The binder in this tutorial covers a largely helical face of an N-acetyltransferase domain-containing protein from a Candidatus Bathyarchaeota archaeon. Aromatic and aliphatic side chains form the middle of this surface, with charged residues and loops around its rim. All structures and outcomes here come from computer modelling, and none has been measured.

Target sequence: MKYPSKWRTEFTTINGVKVVFRPEQPTDTEMLWSMFSTMSKESLTNLLPPFTRNRIENWTEEIDYDELLAIVAVVDEKDSKRIIGTSSLRFELHVAHKHKAELGLTIHDDYQNMGIGTALLNHLLMVARSKKLKKVYLNASATNKRAVHIYKKAGFLIEGKLCKESFVNHRYRDEYRMAILL

Starting binder sequence: PSIDEQIERAKKFFEDLESLGFGVTEEERAEFYSLFDRARASKDEAEKRALWRKMLRVILRILL

Folding the sequences together gives this model.
Amino acid sequence: MKYPSKWRTEFTTINGVKVVFRPEQPTDTEMLWSMFSTMSKESLTNLLPPFTRNRIENWTEEIDYDELLAIVAVVDEKDSKRIIGTSSLRFELHVAHKHKAELGLTIHDDYQNMGIGTALLNHLLMVARSKKLKKVYLNASATNKRAVHIYKKAGFLIEGKLCKESFVNHRYRDEYRMAILL
Amino acid sequence: PSIDEQIERAKKFFEDLESLGFGVTEEERAEFYSLFDRARASKDEAEKRALWRKMLRVILRILL
């Protein structure tokens, strides 16, 4: 599968931090591990609705960007590069569902509240429009007020509340199904 | 940190994922612990690092 370099872009935070958004690559294993292994428990548990429910099947040395397009956010820190955000569009396979994709988005605790999540979300929505999708959807924990606020501000609407949808850290959680029509 | 510390950190993180409610299949668990046992037993640092990276890929498949 050819690396889709056309989805690479740059974003600079208001404080001058330069962030590269680029498709994930197989050599990202250690940087992704470093990101996830240093995230707070709260941030990890907020992954559960969108990412763990729809695990990447057949993860291999080569990535199928037509099934799932993952975009990572990369920063330079002193002497090294660091992945500090992951996002994805998971494309529906069935012909009746090919007009829509599921979105996932996570920013490392150290880089939250800097506009990076919003910028990455808007980048994914630009990709979805470029692919002529008509709908992008996600699930979010009903208690994750910050995520719900970010999605609403970007134009997502709540399509439903899914009660007791997931069991995380010994508690049942309600989830919102949210979507934006393109 | 040493490769042995990195192997133990990966094992602990995998166990934490299970306790947090991430769905781990029996096949994934067997694969992970086979890699862990082989990595811990190896006397070759290059082999330990290769096995460790495979452990990380199992973890990432669960997360992503």
């Amino acid at each position: 599968m050819k690396y889709p370099s056309k989805w690479r872009t740059e974003f600079t935070t208001i404080n001058g931090v330069k962030v590269v958004f680029r498709p994930e690559q197989p050599t990202d294993t250690e940087m992704l591990w470093s990101m996830f292994s240093t995230m707070s428990k709260e941030s990890l548990t907020n992954l559960l609705p969108p990412f763990t429910r729809n695990r990447i099947e057949n993860w291999t040395e080569e990535i199928d960007y037509d099934e799932l397009l993952a975009i990572v956010a990369v920063v330079d820190e002193k002497d090294s590069k660091r992945i500090i955000g992951t996002s994805s569009l998971r494309f529906e396979l069935h012909v009746a569902h090919k007009h829509k994709a599921e979105l996932g988005l996570t920013i490392h605790d150290d880089y939250q509240n800097m506009g990076i999540g919003t910028a990455l979300l808007n980048h994914l929505l630009m990709v979805a429009r470029s692919k002529k999708l008509k709908k992008v959807y996600l699930n979010a924990s009903a208690t994750n007020k910050r995520a719900v606020h970010i999605y609403k501000k970007a134009g997502f609407l709540i399509e439903g509340k899914l009660c007791k949808e997931s069991f995380v850290n010994h508690r049942y959680r309600d989830e919102y199904r949210m979507a934006i029509l393109l | 940190p040493s490769i042995d510390e990195q192997i133990e950190r990966a094992k602990k993180f995998f166990e934490d994922l299970e306790s947090l409610g991430f769905g781990v299949t029996e096949e994934e668990r067997a694969e992970f612990y086979s890699l862990f046992d082989r990595a811990r037993a190896s006397k070759d640092e290059a082999e330990k690092r290769a096995l460790w990276r495979k452990m990380l890929r199992v973890i990432l498949r669960i997360l992503l």

The binder has 64 residues and three helices. Helix 1 rests A10 against target W33 and F13 against target W33, F36, S37 and L44, while L20 makes a backbone hydrogen bond with target N169. Helix 3 brings L56, I59, L60 and L63 to the same nonpolar patch, and its R53 forms a salt bridge with target E30. Mutations always belong to the binder, and the residues they touch belong to the target. Each round is compared with the baseline, the best design so far.

What happens with A10->K + E28->D? A10 lies against target W33, whereas E28, in helix 2, has no lasting contact. Predicted affinity falls, and the starting design remains the baseline. K10 still meets W33 and D28 stays unengaged. A long, charged side chain may sit poorly in alanine's place, though either mutation could be responsible.

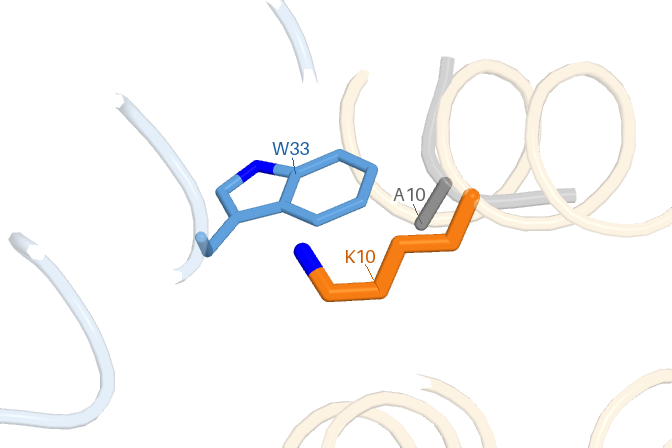
A10->K beside target W33, with the old side chain in gray, the new one in orange and target residues in blue. Each close-up shows one of several predicted models, with close polar atoms joined by dashes; the text counts only contacts that most of the models share.

How does Q6->E fare, at a helix 1 position with no steady hold on the target? It is predicted to improve binding and joins the baseline. E6 only grazes target W33, but binder R9 now lies against that ring. The glutamate, about one helical turn away, may help orient the arginine.

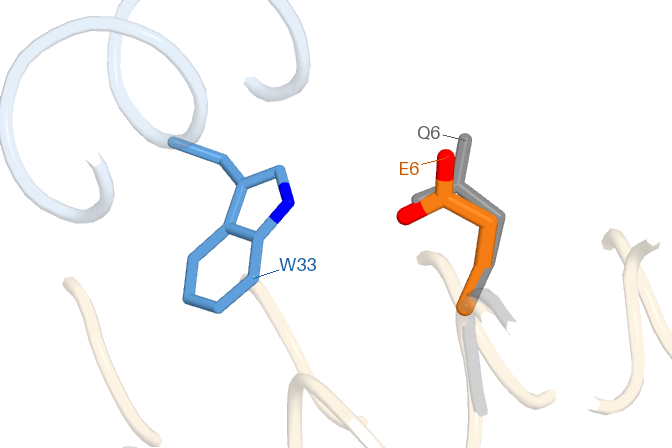
Q6->E near target W33.

What about R9->K + F22->M + L60->F? R9 touches target W33 and hydrogen-bonds to S37, the loop residue F22 rests on L48, and L60 sits among T29, L32, F36 and W59. The combination is predicted to diminish binding and is dropped. K9 keeps arginine's contacts, M22 shifts to T45, and F60 additionally reaches W33. These contacts alone do not explain the loss.

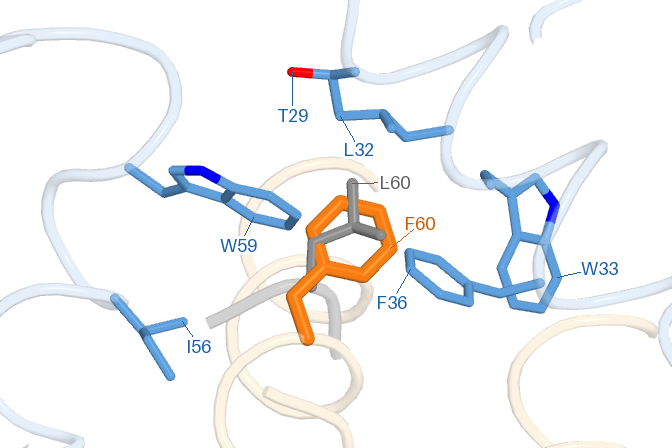
L60->F among target T29, L32, W33, F36, I56 and W59.

Suppose the set is R9->K + F36->Y + L60->F instead? The binder's own F36, in helix 2, makes no regular target contact, while R9 and L60 start as before. Predicted affinity falls sharply. Binder Y36 stays off the target, F60 again reaches W33, and K9 lacks the hydrogen bond to S37, which may contribute.

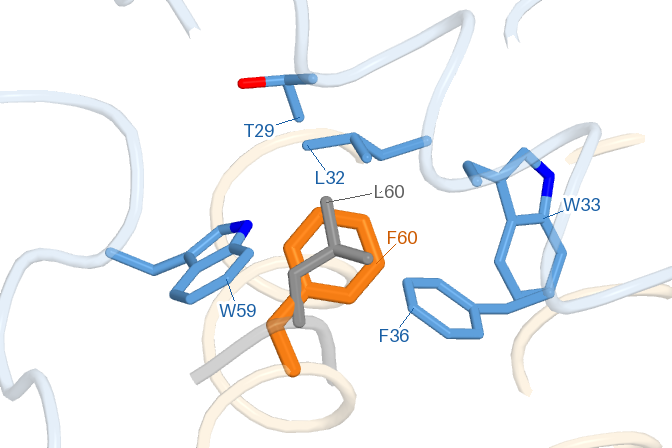
L60->F with target T29, L32, W33, F36 and W59.

And R9->K + L60->F alone, replacing the arginine at target W33 and S37 and the leucine in the nonpolar patch? This pair is predicted to destabilize the complex greatly. K9 again misses S37, and F60 gains W33 but loses W59. The tyrosine of the previous round is thus not needed for a large loss.

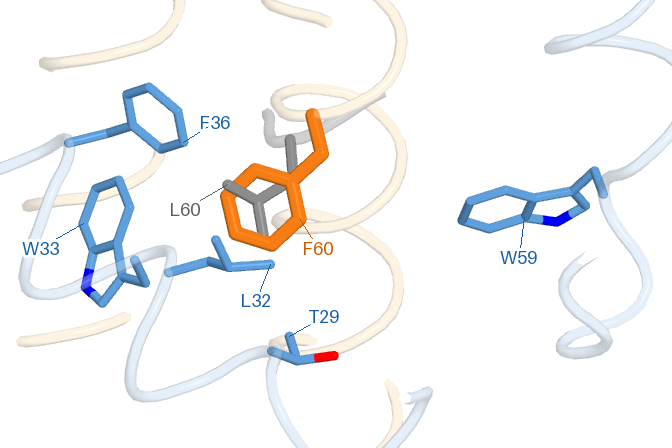
L60->F alongside target T29, L32, W33, F36 and W59.

What if R9 stays and the mutations are F22->M + L60->F, with F22 starting on target L48 and L60 in its usual patch? The model predicts severely impaired binding. M22 keeps the L48 contact and F60 adds W33. Suspicion falls on L60->F, the mutation these recent rounds share.

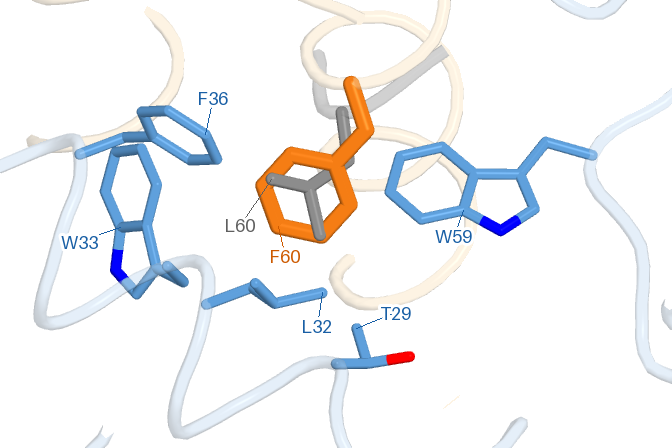
L60->F facing target T29, L32, W33, F36 and W59.

What does L60->F do by itself, where leucine touches target T29, L32, F36 and W59? Predicted affinity drops steeply, so this mutation suffices for a large loss. The ring keeps those neighbors and adds W33, yet touching more is not the same as fitting better. A rigid phenyl group probably crowds the site and disturbs the seating of helix 3.

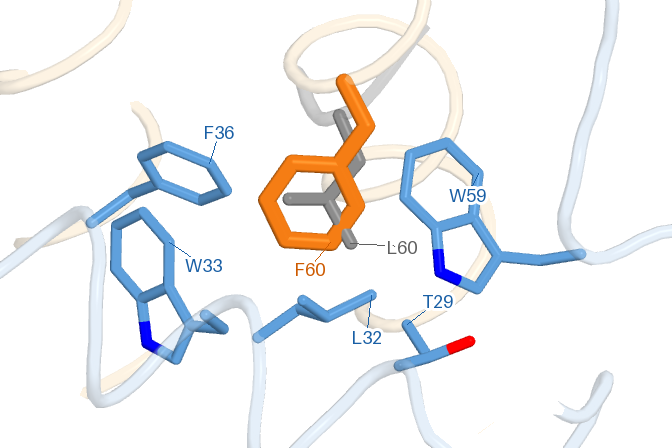
L60->F amid target T29, L32, W33, F36 and W59.

How does L20->M + R29->E + L60->F compare? L20 leans on target K41 and bonds to the N169 backbone, binder R29 has no stable target contact, and L60 is as before. The set is predicted to impair binding, though less than L60->F alone. M20 retains leucine's contacts and adds L44, E29 stays unengaged, and F60 again meets W33. The extra mutations may partly compensate, but their roles cannot be separated.

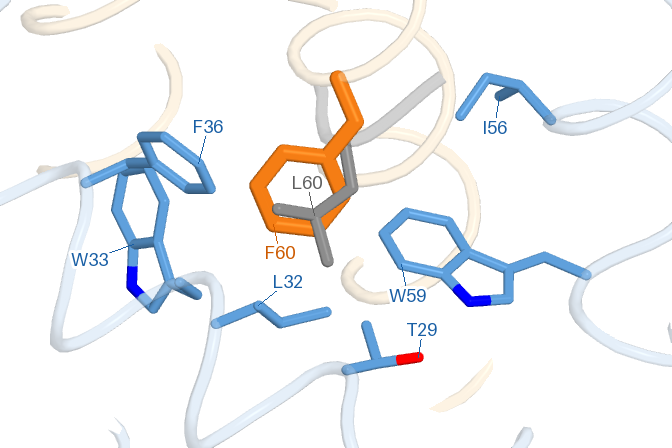
L60->F surrounded by target T29, L32, W33, F36, I56 and W59.

What follows from L20->M + R53->M + R61->K? Besides L20 at target K41 and N169, this alters the salt bridge from R53 to E30 and an arginine that brushes R55, I56 and W59. Predicted affinity falls, leaving the Q6->E design as the baseline. M20 adds L44, M53 lies against T29 and E30, and K61 pairs with E57. Plausibly the new salt bridge does not make up for the lost one.

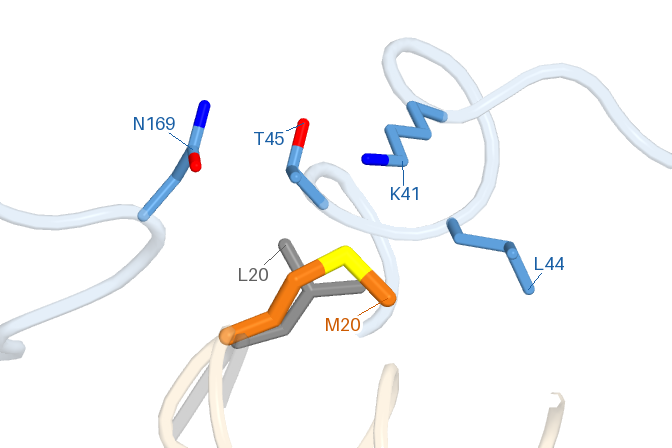
L20->M near target K41, L44, T45 and N169.

Where does R9->V + L63->G lead, given that R9 contacts target W33 and S37 and L63 covers target F36? It is predicted to diminish binding substantially. V9 still touches W33 but has no side-chain donor for S37, and G63 merely skims T52. Glycine removes nonpolar packing and tends to loosen helices, so both mutations are reasonable suspects.

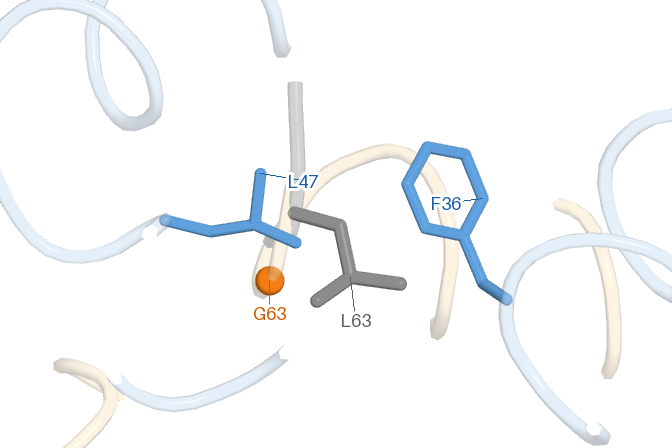
L63->G beside target F36 and L47.

What of F22->M + E28->D + L64->M? F22 rests on target L48, E28 just brushes I56, and the terminal L64 touches F36. Together they are predicted to stabilize the complex, and all three enter the baseline. M22 moves to L47, D28 has no steady contact, and M64 spreads across L32, F36 and W59. Flexible methionine may settle into this patch more easily than leucine, although no mutation is tested alone.

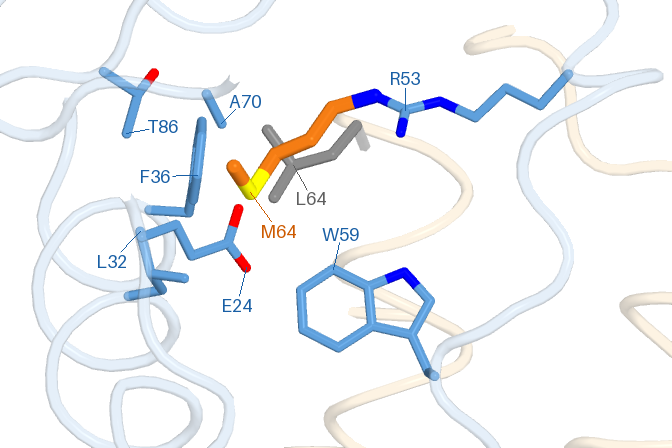
L64->M with nearby target residues, including L32, F36, W59 and T86.

How does the design respond to F13->Y + I59->L + I62->S? F13 spans target W33, F36, S37 and L44, I59 lies on W33, and I62 grazes target R53. Predicted affinity plunges, and the model cannot place the binder reliably. There are therefore no new contacts to read. A tyrosine hydroxyl may be unwelcome in F13's mostly nonpolar surroundings, but the other mutations could matter too.

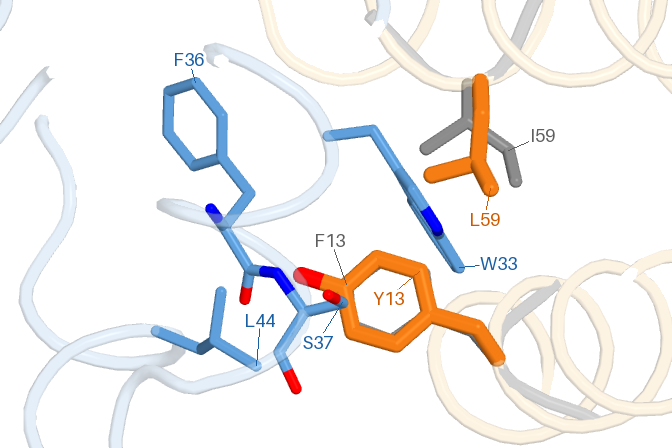
F13->Y + I59->L overlaid on the baseline pose, with target W33, F36, S37 and L44.

What does L20->F bring, where leucine now touches target K41 and T45 and bonds to the N169 backbone? It is predicted to impair binding and is set aside. F20 preserves all these contacts, so they offer no clear explanation. Leucine's size and shape may simply suit this edge better.

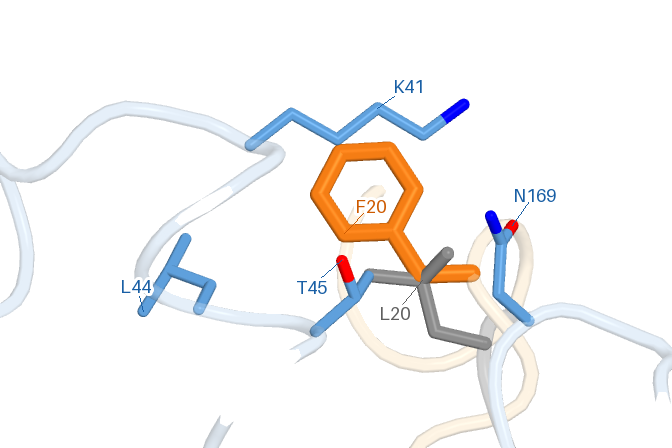
L20->F next to target K41, L44, T45 and N169.

What becomes of M64->E, at the terminal residue lying on target L32, F36 and W59? The mutation is predicted to destabilize the complex severely, and no trustworthy pose emerges. The likely cost is moving a carboxylate out of water and onto nonpolar side chains.

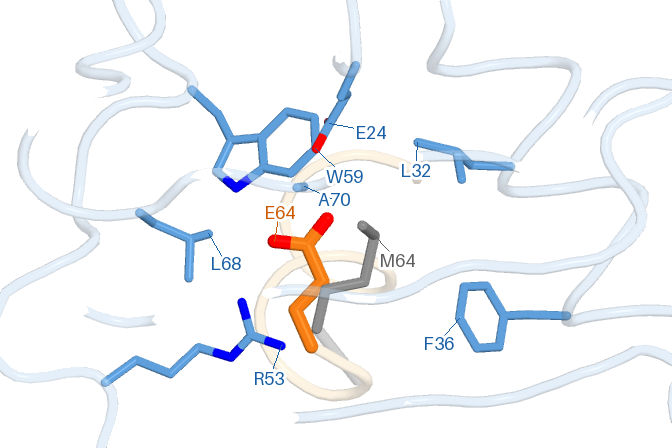
M64->E overlaid on the baseline pose, near target residues including E24, L32, F36 and W59.

How about L60->Y + R61->L + L63->F? L60 touches target T29, L32 and F36, R61 lies on W59, and L63 on F36. Predicted affinity falls a long way. Y60 hydrogen-bonds to E24, L61 keeps W59, and F63 extends to L44, L47 and L48, but binder M64 loses L32 and F36. The added rings may displace the methionine, consistent with crowding at position 60.

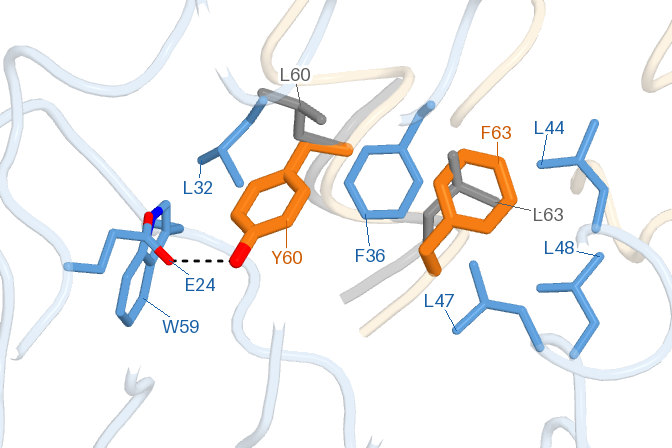
L60->Y + L63->F among target E24, L32, F36, L44, L47, L48 and W59.

What is the effect of S19->E + L60->V, when S19 only skims target H170 and L60 contacts T29, L32 and F36? The pair is predicted to boost binding and becomes part of the baseline. E19 hydrogen-bonds to H170, V60 keeps L32 and F36, and binder D28 now forms a salt bridge with target R55. Glutamate's longer reach and valine's smaller bulk could each help, and this round cannot divide the credit.

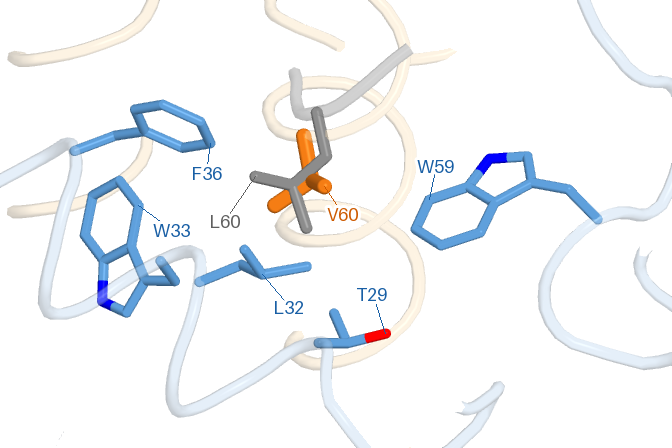
L60->V against target T29, L32, W33, F36 and W59.

What comes of A10->E + I62->T? A10 sits against target W33, and I62 lightly touches P49 and R55. Binding is predicted to diminish drastically, with no dependable pose. As with lysine earlier, a larger, charged residue may not fit beside W33, though both tests include a second mutation.

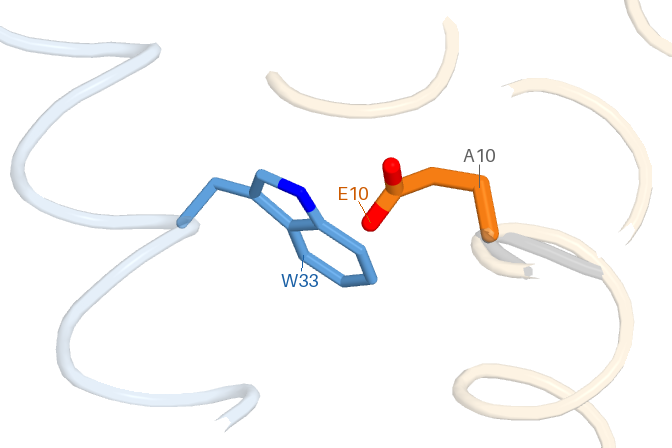
A10->E overlaid on the baseline pose, beside target W33.

And F13->I + L20->A + R53->M? F13 covers target W33, F36, S37 and L44, L20 engages K41, T45 and N169, and R53 pairs with E30. Predicted affinity collapses, and the binder's placement is uncertain. Shrinking two nonpolar anchors while removing a salt bridge probably takes away too much at once.

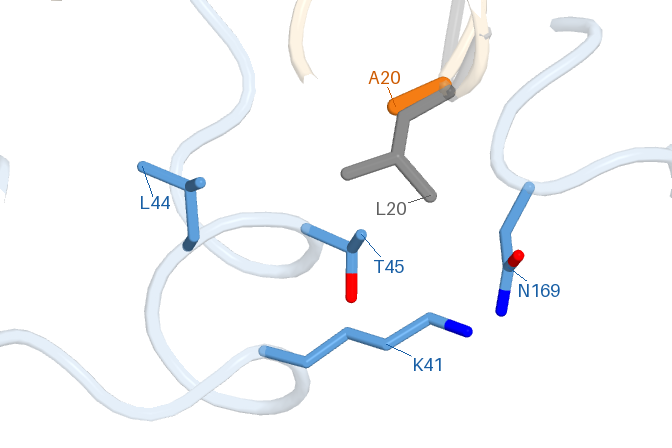
L20->A overlaid on the baseline pose, near target K41, L44, T45 and N169.

The best design overall carries Q6->E + S19->E + F22->M + E28->D + L60->V + L64->M. It is predicted to bind far better than the starting design, with a confidently modelled interface.

Final binder sequence: PSIDEEIERAKKFFEDLEELGMGVTEEDRAEFYSLFDRARASKDEAEKRALWRKMLRVIVRILM

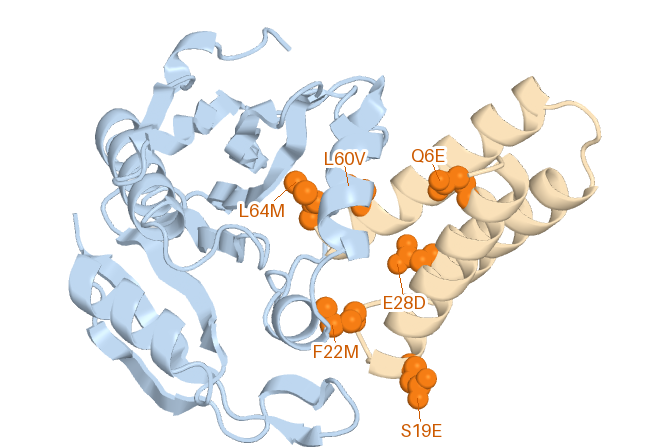
The final complex, with the target in pale blue, the binder in pale orange and the side chains that differ from the start as orange spheres.

For this target, the predictions favor close-fitting nonpolar side chains over W33, F36, L32 and L44. The binder supplies a small alanine at 10, phenylalanine at 13, aliphatic residues at 56, 59 and 63, compact valine at 60, and methionines at 22 and 64. Leucine suits position 20, where the backbone bonds to target N169.

Around the rim, the favored design has polar partners: binder R9 for target S37, E19 for H170, D28 for R55 and R53 for E30, with E6 possibly supporting R9. The clearest things to avoid, each tested alone, are phenylalanine at 60 or 20 and glutamate at 64. Combined mutations also argue, less firmly, against tyrosine at 60, charge at 10, glycine at 63, and replacing F13 or R53.